# A nanobody against an Ltp-like lipoprotein domain

The target is the putative host cell surface-exposed lipoprotein Ltp-like HTH region domain-containing protein of Secundilactobacillus kimchicus.

Target sequence: MGATILATLTLAACGSTSSSSSNSSSQNTTASSSSQKKLPAEYQSALNKAQTYSDTMHLSKKGLYRQLTSSSGEAFEKKPALYAVNHVKANWNENALAKAKDYQDQQSLSPARIKTQLTSSVGKQFTESQANYAVQHLNK

Starting nanobody, numbered sequentially along the chain like the target: QVQLVESGGGLVQAGGSLRLSCAASGFTSPPYAAYWYRQAPGKEREWVAAIYSISGRIEYADSVKGRFTISRDNAKNTVYLQMNSLKPEDTAVYYCYVIRGGSYWGQGTQVTVSA

In silico complex, binder last:
Amino acid sequence: MGATILATLTLAACGSTSSSSSNSSSQNTTASSSSQKKLPAEYQSALNKAQTYSDTMHLSKKGLYRQLTSSSGEAFEKKPALYAVNHVKANWNENALAKAKDYQDQQSLSPARIKTQLTSSVGKQFTESQANYAVQHLNK
Amino acid sequence: QVQLVESGGGLVQAGGSLRLSCAASGFTSPPYAAYWYRQAPGKEREWVAAIYSISGRIEYADSVKGRFTISRDNAKNTVYLQMNSLKPEDTAVYYCYVIRGGSYWGQGTQVTVSA
Repeated sequence: MGATILATLTLAACGSTSSSSSNSSSQNTTASSSSQKKLPAEYQSALNKAQTYSDTMHLSKKGLYRQLTSSSGEAFEKKPALYAVNHVKANWNENALAKAKDYQDQQSLSPARIKTQLTSSVGKQFTESQANYAVQHLNK
Repeated sequence: QVQLVESGGGLVQAGGSLRLSCAASGFTSPPYAAYWYRQAPGKEREWVAAIYSISGRIEYADSVKGRFTISRDNAKNTVYLQMNSLKPEDTAVYYCYVIRGGSYWGQGTQVTVSA
């Protein structure tokens, strides 16, 4: 459970604005003054959940999308989920590194096995570049 | 129990400087990442800066790059935001946000920059 970066984003307190010039990655959070600037509720909910999952579970972008759309996960529609993964404040390399550290600390995996776990198509689904970043920075 | 306490906010004239601190306690191991966010009146909370503990990487929002500096003191478990060349549009409540086994927000500290 984690706080949402919704903060960067609109909290439900969406009352205030919705003009989006994107505040998402540098921060946003979208939103602007009048009615036209607010996100639809499902998009805002998806973004809130995306931020929580990224912060607490260190997911890859693909893993996050799957968590948001899967019927056993959050079951968001594809468009709100896609919006969410593209606007969440996340550094995917740092998520991979944090997950790699969890594998090392909790399961004592070697860097090679950690890379395999990070890139697994049935598992974490990080890109090879992200997994390489993670194992390169894992031990100093 | 985890606690984050921000301090260092206040009223300052444009062009001035402030240094914010976020002291963290109650963690059993160092956070993976720490962030500063801010929320101006009537606006959405926005990200300002990040520091990642494992990699050492630092990132800034474009609006503050070159003027703000995030840093940490691991011995004191404290994250800092040095804010230079302040502008009225930097007026906001600044929040510390930390990730370790969960995510945690501080209560915020007010920064007001007068023209």

Every structure and binding outcome here comes from computation, not from experiment.

## 1. Y97Q

For binding the target, Y97Q at the base of CDR3 is predicted to be highly beneficial. The starting nanobody has no reliable modelled position on the target, whereas the mutant docks with its Q97 just grazing target D55. So faint a contact hardly explains the gain; a slimmer, flexible side chain may simply fit where the aromatic ring does not. This mutant becomes the parent sequence.

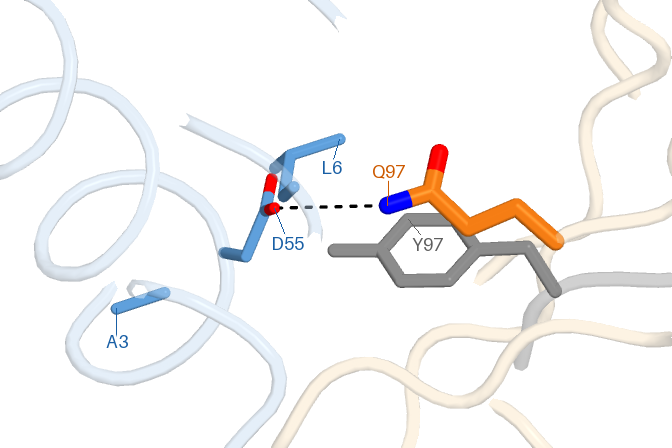
Y97Q with target A3, L6 and D55; close-ups show the old side chain in gray, the new one in orange and target residues in blue. Throughout, dashed lines are the polar contacts of just the one model drawn; some don't hold up in repeat predictions, and the text doesn't count them.

## 2. Y32F + R57L

The binder bearing Y32F + R57L is predicted to stick to the target better than the parent sequence. In CDR1, F32 keeps the tyrosine's packing against target H58, E94 and A98, but gives up hydrogen bonds to N95 and the E94 backbone. In CDR2, R57 only skims target N91, E94 and Y133, while L57 settles against E94 in a shifted pose. Nonpolar packing may matter more here than the lost bonds, though neither mutation can be credited alone. Both are carried forward.

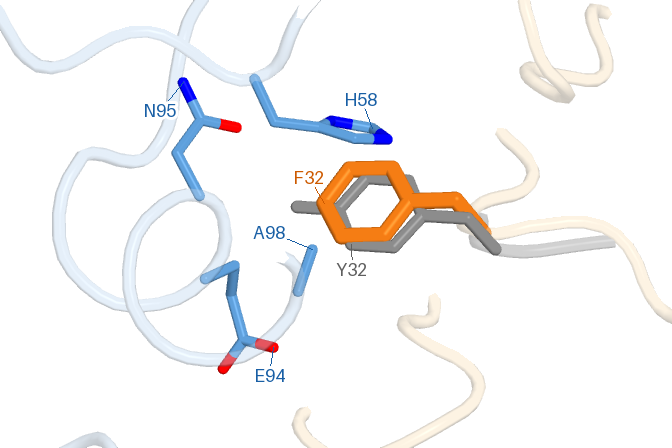
Y32F with target H58, E94, N95 and A98.

## 3. I99V

If I99V is applied to CDR3, predicted binding goes down. Valine still rests against target D55, as isoleucine does, but the pose moves and binder S103 loses its own contact with D55. Isoleucine's extra carbon probably helps seat the loop, and I99 stays.

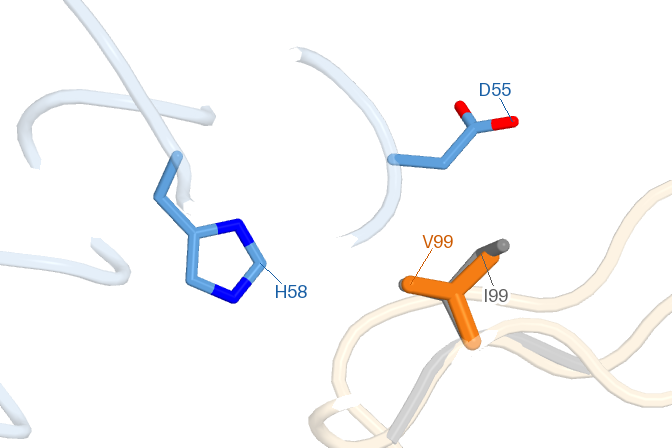
I99V with target D55 and H58, the old binder laid onto the new pose.

## 4. F32H

The F32H mutant's predicted binding falls far short of the parent sequence's. Histidine keeps contact with target H58 and A98 but no longer packs against E94. As the binder shifts, its I54 leaves target A98 and its S103 leaves D55, and a new hydrogen bond from binder Q97 to D55 does not compensate. The smaller, more polar ring seems to fill this site poorly, so F32 is retained.

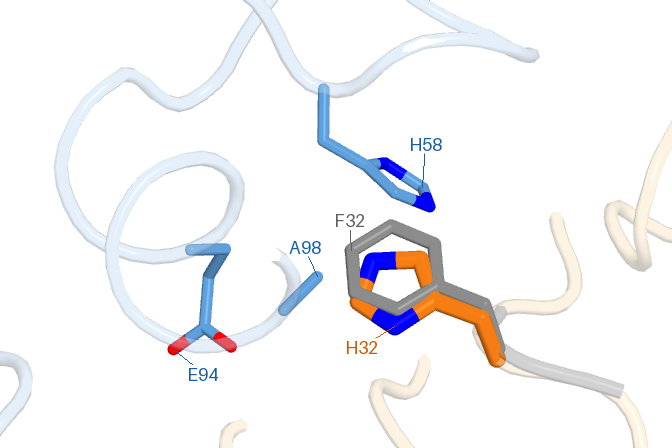
F32H with target H58, E94 and A98, the old binder laid onto the new pose.

## 5. Y52F + S103N

Under Y52F + S103N, predicted binding is much worse. In the parent sequence, Y52 of CDR2 lies against target N91 and E94, and S103 of CDR3 against D55; the mutant has no dependable pose. One mutation removes a hydroxyl beside polar residues and the other enlarges a small contact residue. Either could be responsible, and neither is kept.

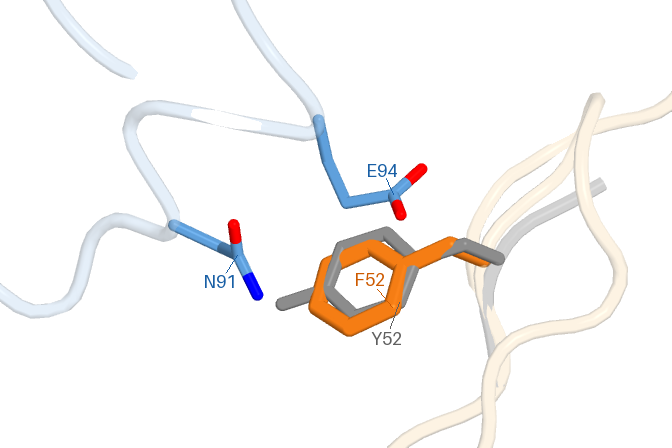
Y52F with target N91 and E94, the mutant laid onto the earlier design's pose.

## 6. Y52Q

Following Y52Q, the modelled complex shows severely impaired binding. The tyrosine's packing against target N91 and E94 gives way to an uncertain placement of the whole binder. Glutamine can form hydrogen bonds but has no broad, rigid face, which suggests that polarity alone is insufficient here. Y52 remains.

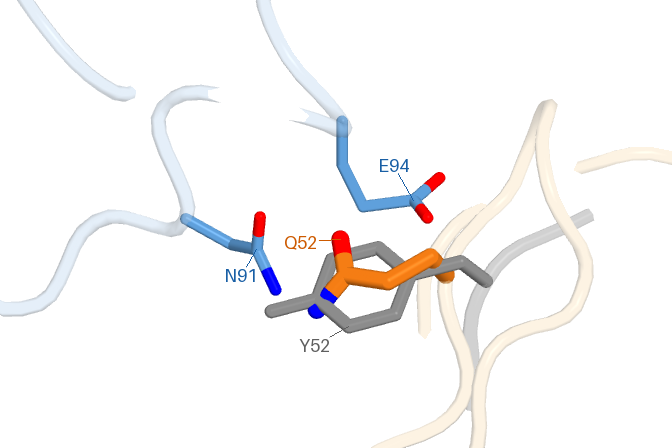
Y52Q with target N91 and E94, the mutant laid onto the earlier design's pose.

## 7. F32M + G102D

As far as predicted binding goes, F32M + G102D is highly detrimental. In the parent sequence, F32 covers target H58, E94 and A98, and G102 of CDR3 makes a backbone-to-backbone hydrogen bond with target D55. No convincing pose survives. Methionine lacks the flat ring, and aspartate would bring negative charge near D55, but these possible causes cannot be separated. Both mutations are dropped.

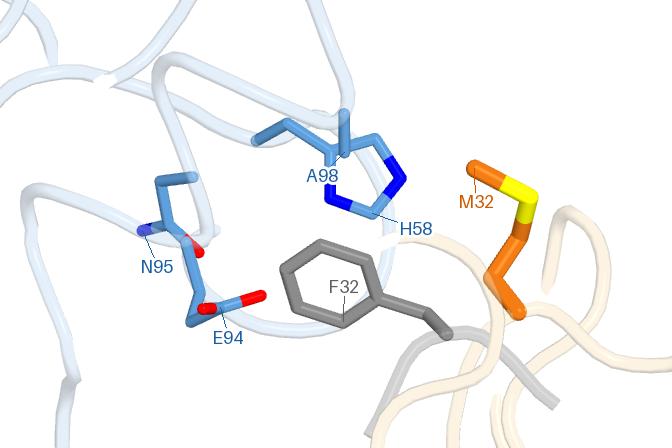
F32M with target H58, E94, N95 and A98.

## 8. I54V

The binder bearing I54V is expected to hold the target far more weakly than the parent sequence. In CDR2, I54 nestles against the helical target residues L97, A98 and K101, whereas the valine mutant cannot be placed with confidence. Reaching this largely nonpolar patch, presumably including the lysine's hydrocarbon stem, appears to need the longer side chain. I54 is kept.

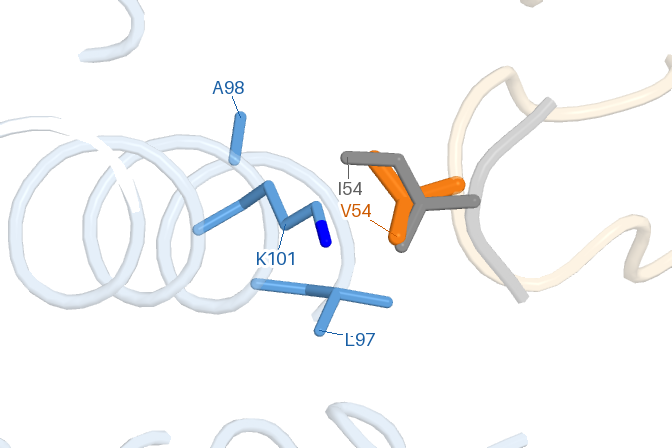
I54V with target L97, A98 and K101, the mutant laid onto the earlier design's pose.

## 9. S103H

With S103H applied, predicted binding drops sharply. Serine sits against target D55, while histidine leaves the binder without a reliable pose. There may be too little room for a ring, a reading also consistent with the earlier mutant carrying the larger asparagine here. The parent sequence is unchanged.

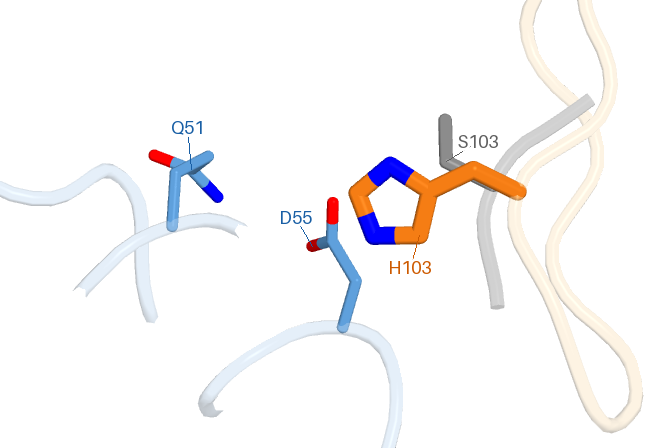
S103H with target Q51 and D55, the mutant laid onto the earlier design's pose.

## 10. A34T

In predicted binding, the A34T mutant outperforms the parent sequence. Neither alanine nor threonine at this CDR1 position touches the target consistently, so direct contacts do not explain the result. The pose does shift, and the branched side chain may act indirectly by adjusting the neighboring loops. T34 joins the parent sequence.

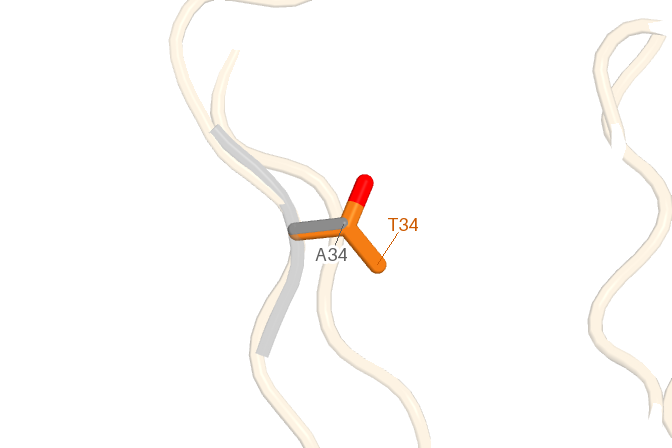
A34T, the old binder laid onto the new pose, with no target residue near enough to be drawn.

## 11. G102A

Under G102A, binding is predicted to be far worse. The glycine's backbone hydrogen bond with target D55 disappears, the pose moves, and alanine merely brushes target T56. Glycine permits backbone angles that other residues disfavor, and this turn of CDR3 may depend on them. G102 stays.

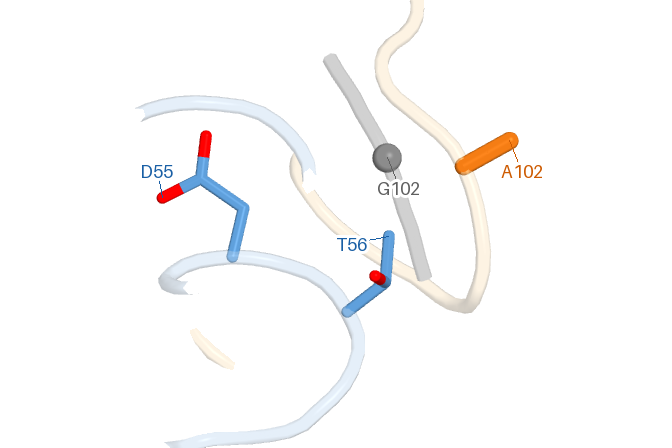
G102A with target D55 and T56.

## 12. S53Y + Q97K

Following S53Y + Q97K, the complex shows improved predicted binding. Where binder Q97 only grazes target D55, K97 forms a salt bridge with it. Position 53 in CDR2 makes no lasting contact as either serine or tyrosine. The pose shifts and binder I54 loses target A98, evidently a tolerable loss. The new charge pair is the most plausible source of the gain, although it is not tested apart from S53Y. Both mutations enter the parent sequence.

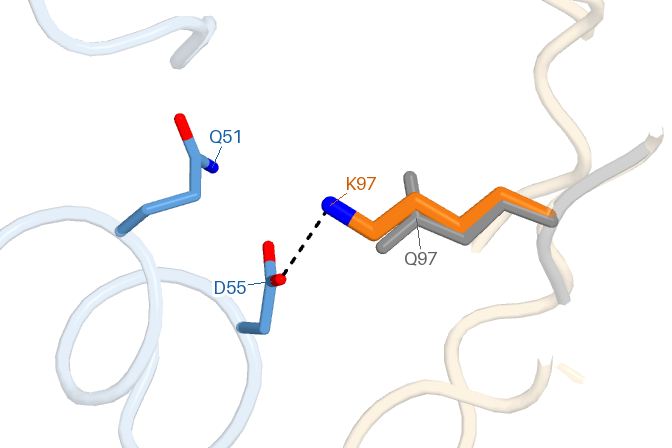
Q97K with target Q51 and D55, the old binder laid onto the new pose.

## 13. I99L + S103Y

For binding the target, I99L + S103Y is predicted to be very detrimental. Both original CDR3 residues press against target D55, and the double mutant has no trustworthy pose. Tyrosine may crowd position 103, as suspected for histidine, while leucine moves the branch point at 99. Their separate effects are unknown, and neither is retained.

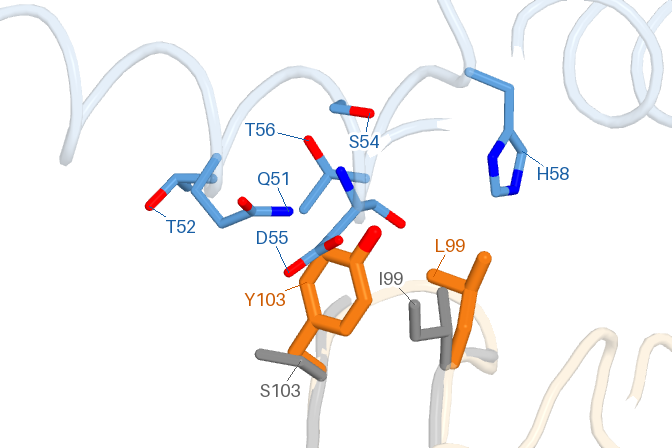
I99L + S103Y with target Q51, T52, S54, D55, T56 and H58, the mutant laid onto the earlier design's pose.

## 14. G102Y

The binder bearing G102Y is predicted to stick less well than the parent sequence. By this stage, G102 only lightly touches target D55 and T56; tyrosine keeps just the faint T56 contact, in a shifted pose. Since both a small and a large side chain are unfavorable here, backbone freedom is a likelier explanation than bulk alone. Glycine is kept.

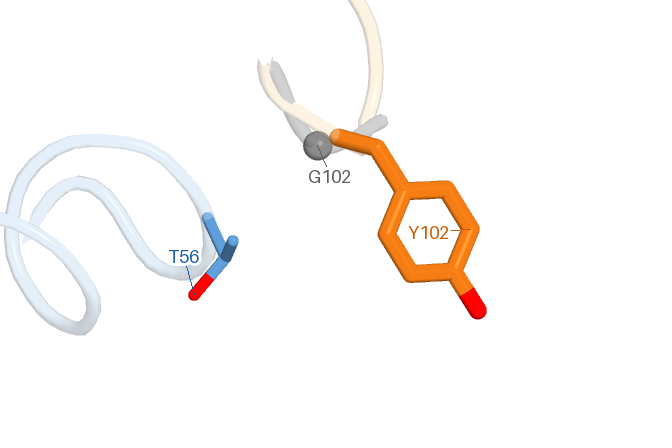
G102Y with target T56, the old binder laid onto the new pose.

## 15. E59R + G101Y

If E59R + G101Y is applied, predicted binding falls steeply. In the parent sequence, E59 of CDR2 hydrogen-bonds to target N91 and G101 of CDR3 skims target T56; the mutant has no settled pose. Arginine reverses the charge and replaces a hydrogen-bond acceptor with a donor, while tyrosine could restrict the loop. Either might account for the loss, and both are discarded.

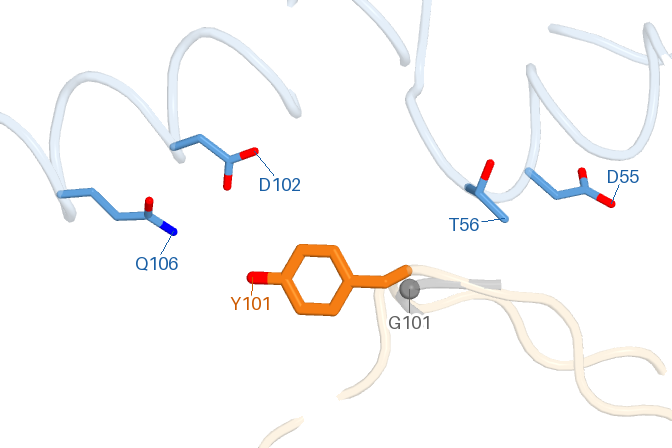
G101Y with target D55, T56, D102 and Q106, the mutant laid onto the earlier design's pose.

## 16. Y52E + S55L

The Y52E + S55L mutant greatly underperforms the parent sequence in predicted binding. In CDR2, Y52 no longer packs against target N91 and E94, and the hydrogen bond from binder S55 to E94 is gone. The binder adopts a different pose, with its E52 in a salt bridge to target K124 and its L55 against target Q67. Glutamate could be repelled by E94, and leucine cannot replace serine's hydroxyl, so either may dislodge the loop. Neither is carried forward.

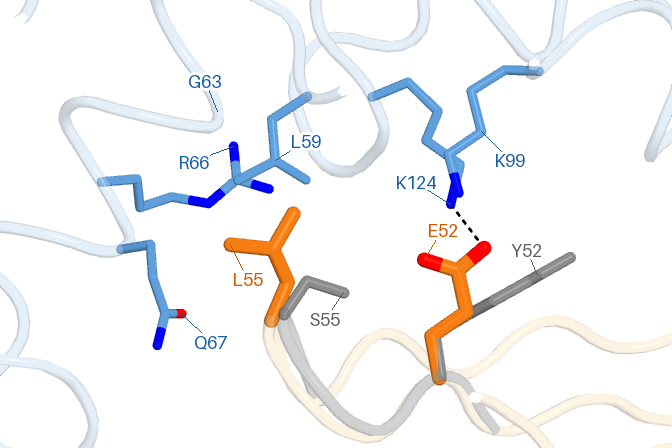
Y52E + S55L with target L59, G63, R66, Q67, K99 and K124, the old binder laid onto the new pose.

## The resulting design

The best design is mutant 12, which differs from the start by Y32F + A34T + S53Y + R57L + Y97K. It has a confidently modelled interface and far better predicted binding than the starting nanobody.

Final sequence: QVQLVESGGGLVQAGGSLRLSCAASGFTSPPFATYWYRQAPGKEREWVAAIYYISGLIEYADSVKGRFTISRDNAKNTVYLQMNSLKPEDTAVYYCKVIRGGSYWGQGTQVTVSA

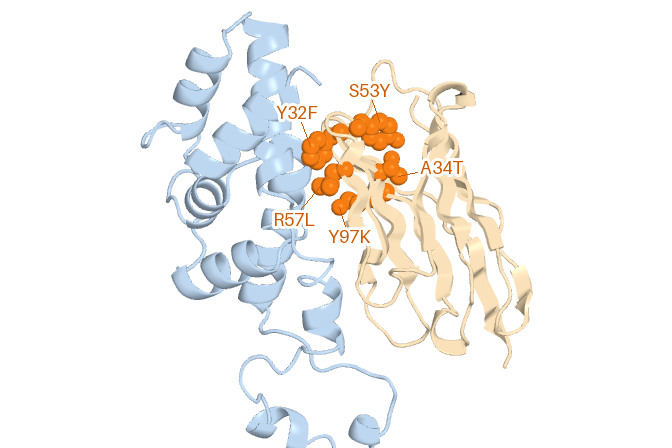
The whole final complex, with the target in pale blue, the binder in pale orange and side chains that differ from the start as orange spheres.

## What this target wants from a binder

The predictions favor a binder that engages two helical patches. At target D55, they favor a lysine at binder position 97 for a salt bridge, with isoleucine at 99 and a small serine at 103 packed alongside, and glycine at 102.

Along the target helix from E94 to K101, they favor close packing. Binder F32 spans target E94, A98 and the loop residue H58, I54 reaches target L97 and K101, L57 rests on E94, and Y52 covers N91 and E94. Polar partners complete this surface, with binder S55 hydrogen-bonded to target E94 and E59 to N91, while framework W47 lies against target K89. Threonine at binder position 34 is favored despite making no steady contact.

The predictions disfavor shortening either contact isoleucine to valine, replacing the rings at 32 and 52 with smaller polar groups, adding a side chain at 102 or enlarging 103. A new hydrogen bond or salt bridge appears to be worth little when it comes at the expense of this fit.